The binder covered a patch on a winged helix-turn-helix domain-containing protein from Planctomycetia. The patch centred on a proline-containing loop, with lysine-bearing helices on one side and short strands carrying valines and acidic residues on the other. The binder was a nanobody, numbered here sequentially along its chain rather than by an antibody scheme. All structures and binding effects below were computed, and none should be taken as a measurement.

Target sequence: MAKKTATVPCLTSIGETAGAIWRALSKNGPMTMTKLIKDLGEQRDQVMLGLGWLARENKIDIVEDKRSRVVSLT

Starting nanobody: QVQLVESGGALVQPGGSLRLSCAASGFTINTYLSRWYRQAPGKEREWVAGMTPKGGRTSYEDSVKGRFTISRDDARNTVYLQMNSLKPEDTAVYYCNVLDDDEYWGQGTQVTVSS

Modelled complex:
Amino acid sequence: MAKKTATVPCLTSIGETAGAIWRALSKNGPMTMTKLIKDLGEQRDQVMLGLGWLARENKIDIVEDKRSRVVSLT
Amino acid sequence: QVQLVESGGALVQPGGSLRLSCAASGFTINTYLSRWYRQAPGKEREWVAGMTPKGGRTSYEDSVKGRFTISRDDARNTVYLQMNSLKPEDTAVYYCNVLDDDEYWGQGTQVTVSS
Repeated sequence: MAKKTATVPCLTSIGETAGAIWRALSKNGPMTMTKLIKDLGEQRDQVMLGLGWLARENKIDIVEDKRSRVVSLT
Repeated sequence: QVQLVESGGALVQPGGSLRLSCAASGFTINTYLSRWYRQAPGKEREWVAGMTPKGGRTSYEDSVKGRFTISRDDARNTVYLQMNSLKPEDTAVYYCNVLDDDEYWGQGTQVTVSS
């Protein structure tokens, strides 16, 4: 297991996560937040930052359900 | 125990219409995110349409917008895909999919659009 040898700047890291989210939604269509986090394999907090990036850019909709949240492209 | 069964696939001429059905058993379909996918020969499976569990939002892949409509009949526990103005490029096996904590797929139904 490689140790931490380089630090990715915060904005770059969030942007990469946002890109990964966008690609997943483009390929799979709407996804529950739980499935999205699982499929990306990233920490929940990082995925939430990426979702915030996309939401600020008006690229996603998030619909709350009593069981889960559904994320889709606009 | 959980089962999704698609039906309604057929051979149809360009410009025609079809309605696909996806009947769910073993669970209540309106608690799941419902999706339709399709896979043409030699291609990857692609998303076509989606509907949120409570039915408040629907979404579509760009090439089918305005032609396809996803809907649901809760009394019949069934999701539909109404396909209008069909084109040869819509030829594919169509799959029903549902998602919450688990993901389930139907067996697929063949749609062929050819003159």

At the start, the binder's L33, R35, Y37 and W47 gathered around the target's N28 to M31. CDR2 lay along the strands, while CDR3 reached the target's T32, K35 and R67. Each mutant was made from the current lead, the best design up to that point, and compared with it.

## Mutant 1: L33V

The predicted verdict on L33V was reduced binding. In CDR1, L33 had rested against the target's P30, M31 and V70. Valine kept P30 and V70 but no longer reached M31, and a new contact between the binder's P53 and V70 did not compensate. Leucine's extra length probably helped it span this hydrophobic patch.

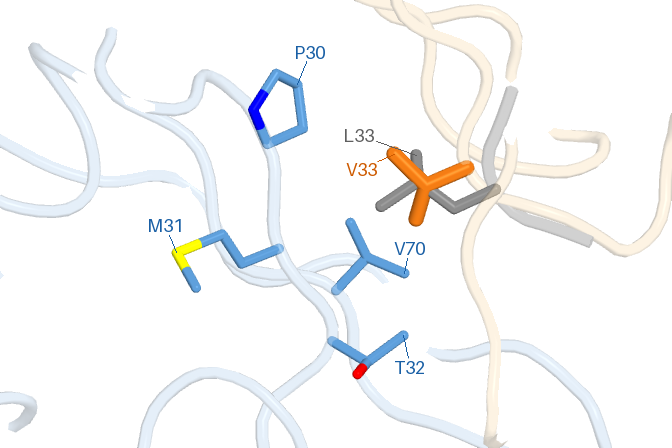
L33V beside the target's P30, M31, T32 and V70, with the old side chain in gray, the new one in orange and target residues in blue. Dashes in these pictures mark polar contacts in a single prediction; the text follows the consensus of the predictions, so the two can differ.

## Mutant 2: T52S

With T52S swapped in, the nanobody ended up a weaker binder in the model. T52, in CDR2, had packed against the target's V70, whereas serine hydrogen-bonded to the target's D65 instead. Serine lacks threonine's methyl group, and that nonpolar contact was apparently worth more than an exposed hydrogen bond competing with water.

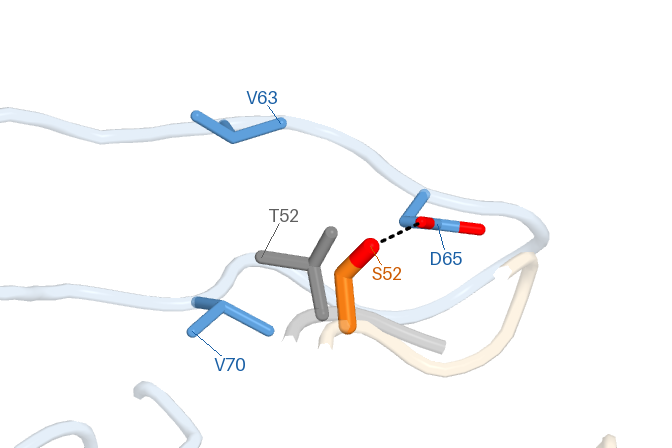
T52S with the target's V63, D65 and V70.

## Mutant 3: G50D/S59R

Following G50D/S59R, the binder was expected to hold the target far less tightly. Both CDR2 residues had only grazed the target's P30, and the mutant could not be placed reliably. Larger, charged side chains may have been hard to fit beside a nonpolar proline, though either change could have been responsible.

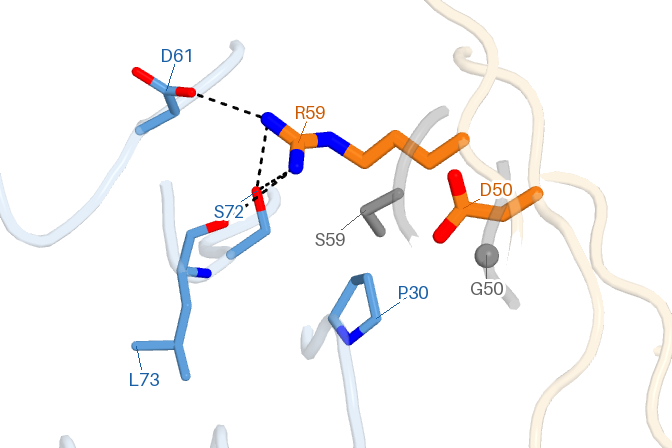
G50D/S59R with the target's P30, D61, S72 and L73.

## Mutant 4: L33P/R57Q

L33P/R57Q made predicted binding much worse. L33 had covered the central hydrophobic patch, and R57 in CDR2 had formed a salt bridge with the target's D61 while leaning on V63. No dependable complex emerged. Proline is short and constrains the backbone, which made it a plausible culprit, but the two changes were not separated.

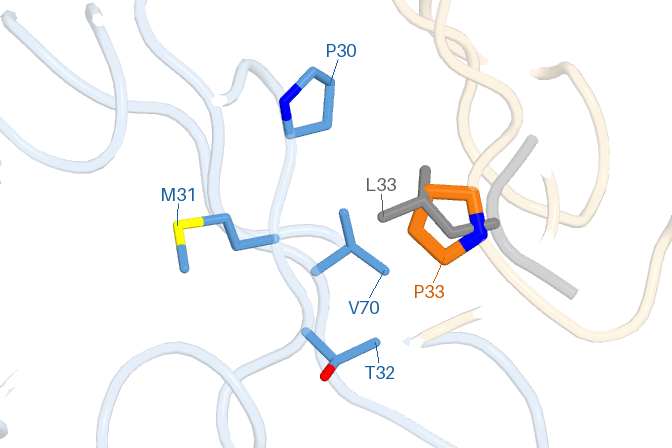
L33P with the target's P30, M31, T32 and V70.

## Mutant 5: R35L/E103R

When R35L/E103R was introduced, computed binding declined sharply. R35 in CDR1 had hydrogen-bonded to the target's backbone at N28 and P30, and E103 in CDR3 had paired with the target's K35. Leucine's side chain cannot donate hydrogen bonds, and arginine would bring a positive charge toward that lysine. Either could explain why the binding arrangement became uncertain.

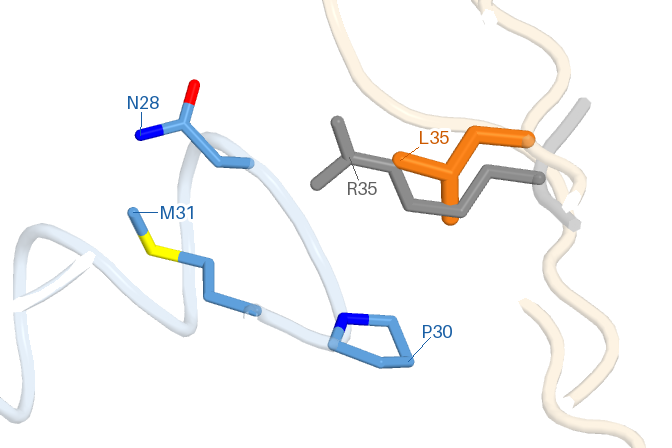
R35L with the target's N28, P30 and M31.

## Mutant 6: T31E/R35E

For T31E/R35E, the model's verdict was greatly reduced binding. The binder's T31, in CDR1, had no lasting contact with the target, so suspicion fell mainly on R35E, which replaced a hydrogen-bond donor with an acid likely to repel backbone carbonyls. With no trustworthy placement of the mutant, this remained an inference.

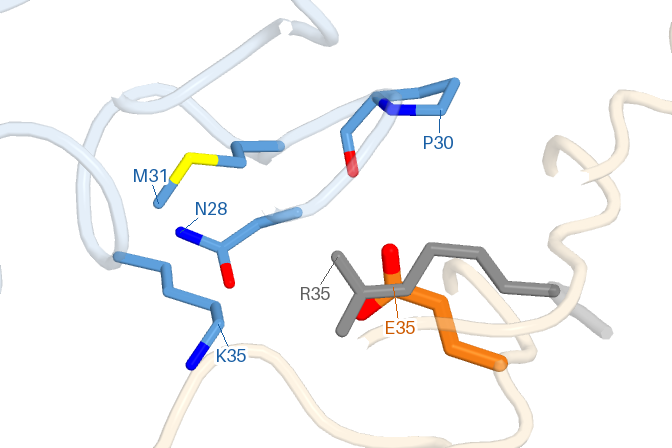
R35E with the target's N28, P30, M31 and K35.

## Mutant 7: L33V/L99R

Swapping in L33V/L99R gave a much weaker predicted binder, with no well-defined position on the target. L99 in CDR3 had nestled against the target's T32 and K35. Since L33V alone had cost less, arginine probably added to the damage by putting a positive charge next to the lysine.

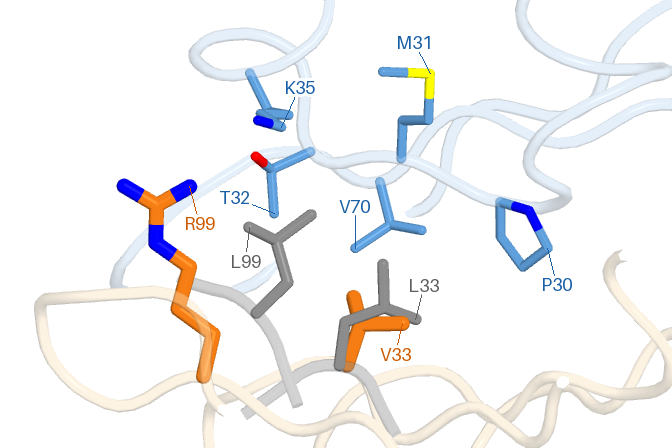
L33V/L99R laid onto the earlier design's pose, with the target's P30, M31, T32, K35 and V70.

## Mutant 8: L99S

After L99S, the binder was predicted to grip far less tightly. This change alone left the model unable to settle on a complex. A small, polar serine presumably could not replace leucine's nonpolar contact with the target's T32 and K35. Although lysine ends in a charge, its hydrocarbon stem offers a useful packing surface.

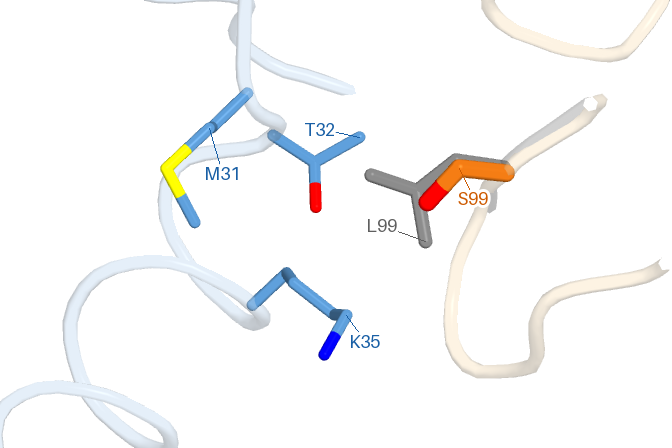
L99S with the target's M31, T32 and K35.

## Mutant 9: R35V/K54N

R35V/K54N made the nanobody bind worse in the prediction. Valine only brushed the target's N28 and P30, giving up arginine's hydrogen bonds. In CDR2, asparagine kept K54's packing on the target's D65, added a backbone hydrogen bond to it and removed a positive charge near the target's K66.

Elsewhere, the binder's L33 and D100 picked up the target's T32, and R57 packed on D61. However, L99 came away from T32 and K35, and E103 lost its salt bridge. The losses at position 35 and in CDR3 seemingly outweighed the gains.

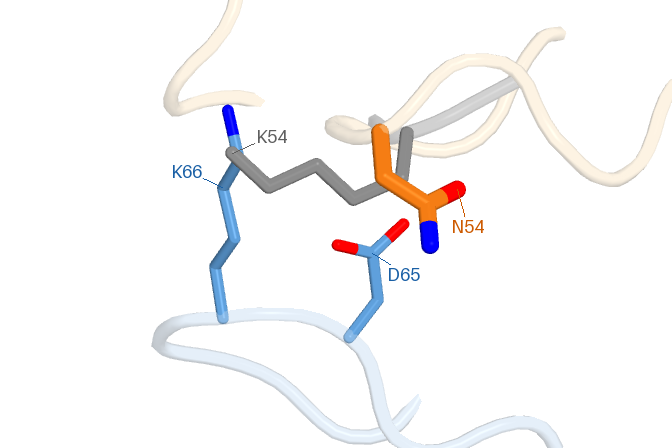
K54N with the target's D65 and K66.

## Mutant 10: D100M

When D100M entered the current lead, predicted binding held roughly steady, and the change was not kept. D100 in CDR3 had formed a salt bridge with the target's R67, while methionine merely skimmed T32. That ion pair seemed to contribute little, as is common for charges exposed to water.

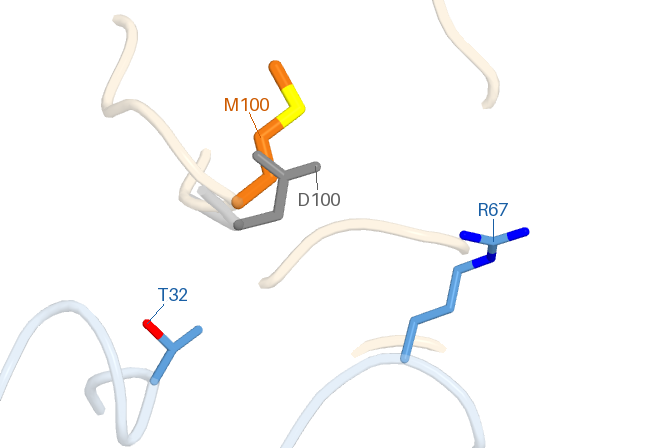
D100M with the target's T32 and R67.

## Mutant 11: L99F/D100W

The computed verdict on L99F/D100W was a large loss of binding. Aromatic rings replaced both the leucine against the target's T32 and K35 and the aspartate paired with R67, and no convincing complex resulted. Because the salt bridge had looked dispensable, crowding from one or both rings was a likelier explanation.

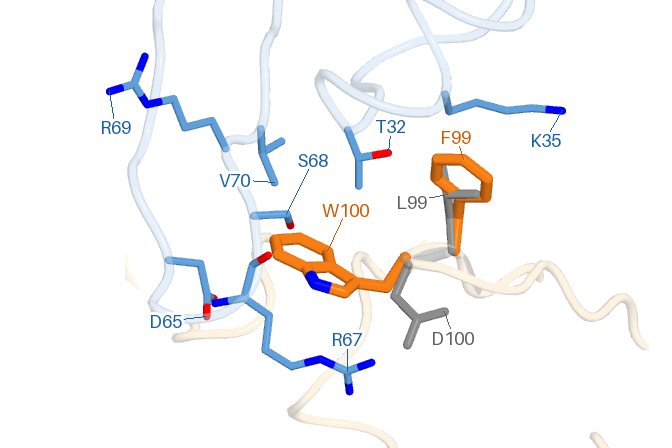
L99F/D100W laid onto the earlier design's pose, with target residues including T32, K35, D65, R67 and V70.

## Mutant 12: D100Y/E103T

With D100Y/E103T in place, the nanobody came out a far weaker binder in the model, and its placement was unresolved. The pair removed the CDR3 acids that had met the target's R67 and K35. Losing both charges near this basic surface may have been too much, or tyrosine may have fitted poorly.

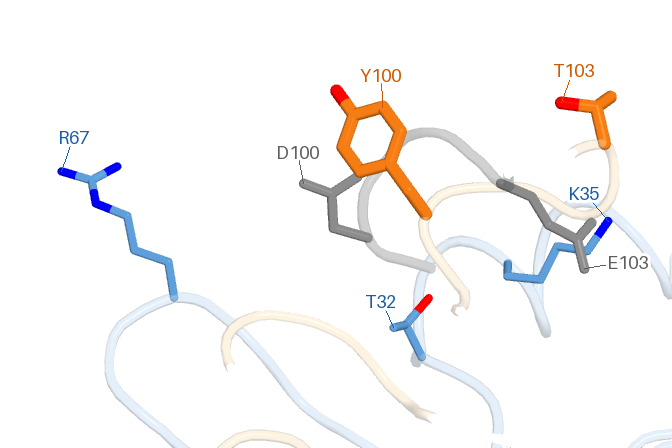
D100Y/E103T with the target's T32, K35 and R67.

## Mutant 13: K54D/R57H

Following K54D/R57H, the binder was expected to bind more tightly, and this mutant became the current lead. Aspartate still packed on the target's D65, exchanging a like-charge neighbour, K66, for another, D65 itself. Histidine stayed against the target's V63 but gave up the salt bridge to D61.

These contacts did not readily explain the gain. Shedding positive charge may have suited a lysine-rich target, but neither change could be credited alone.

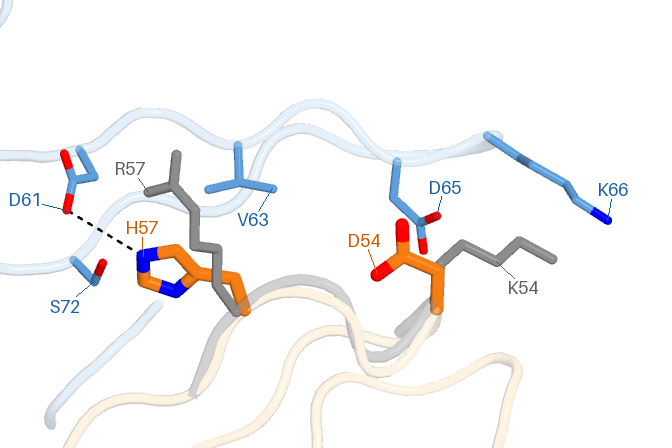
K54D/R57H with the target's D61, V63, D65, K66 and S72.

## Mutant 14: S59Y

S59Y improved predicted binding and was carried forward with K54D/R57H. Where serine had hardly reached the target's P30, tyrosine lay against P30, V70 and S72. The binder's T52 lost a contact with V63, but the ring probably more than repaid it by covering the surface between loop and strand. Aromatic rings often pack well on proline.

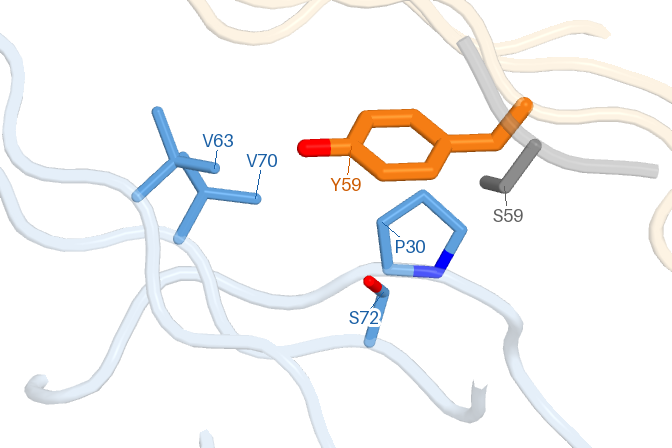
S59Y with the target's P30, V63, V70 and S72.

## Mutant 15: D100S

When D100S was added to the current lead, modelled binding stayed about level, so aspartate was retained. By this stage D100 no longer paired with the target's R67 and only glanced off T32, as did serine. The binder's L33 lost its contact with T32 at no clear cost. Like D100M, this suggested that the side chain at 100 did little.

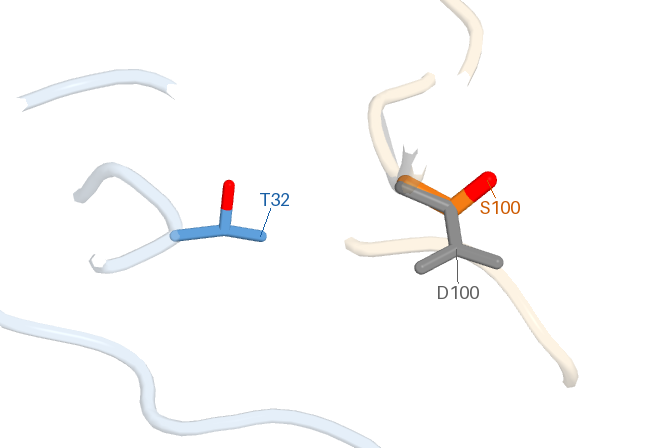
D100S with the target's T32.

## Mutant 16: P53G/L99V

The predicted verdict on P53G/L99V was improved binding, and both changes joined the current lead. In CDR2, proline's packing on the target's D65 gave way to a backbone hydrogen bond from glycine, and D54 shifted its packing from D65 to K66. Valine at 99 kept the target's K35 but let go of T32.

Nearby, the binder's D100 gained a backbone hydrogen bond to T32, and D102 formed a salt bridge with the target's K38 as E103 lost its own with K35. Glycine's flexibility and valine's smaller size may have let both loops reseat, though their separate contributions were unknown.

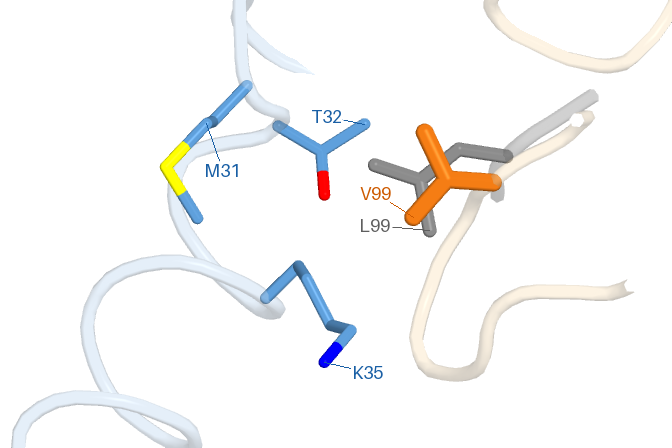
L99V with the target's M31, T32 and K35.

## The resulting design

The best design overall carried P53G/K54D/R57H/S59Y/L99V. It was predicted to bind far better than the starting nanobody, with a confidently modelled interface.

Final sequence: QVQLVESGGALVQPGGSLRLSCAASGFTINTYLSRWYRQAPGKEREWVAGMTGDGGHTYYEDSVKGRFTISRDDARNTVYLQMNSLKPEDTAVYYCNVVDDDEYWGQGTQVTVSS

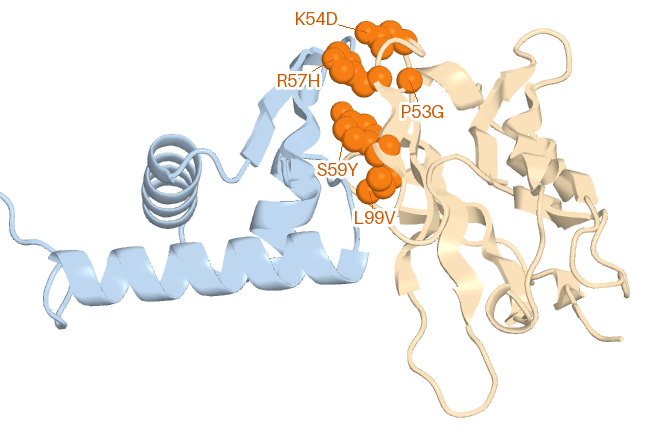
The whole final complex, with the target in pale blue, the binder in pale orange and side chains that differ from the start as orange spheres.

## What this target wants

The predictions favored broad nonpolar coverage of the target's P30, M31 and V70, supplied by leucine at binder position 33, threonine at 52 and tyrosine at 59. The framework's Y37 and W47 also met the N28 to P30 stretch, but were never varied. Arginine at 35 looked worth keeping for its hydrogen bonding to the target's backbone, although it was only ever replaced alongside another change.

Along the strands, the favored CDR2 had G53 and D54 making backbone hydrogen bonds to the target's D65, with H57 against V63. On the helical side, the predictions preferred an aliphatic residue at 99, leucine or valine, against the target's K35, with CDR3 acids nearby. Individual salt bridges were more negotiable, and position 100 tolerated methionine or serine.

The predictions argued against trimming positions 33 or 52 and against a polar or positive residue at 99. More tentatively, since the evidence came from paired changes, they disfavored proline at 33, charges at 50 and 59, aromatic rings at 99 and 100, and removing the acid at 103.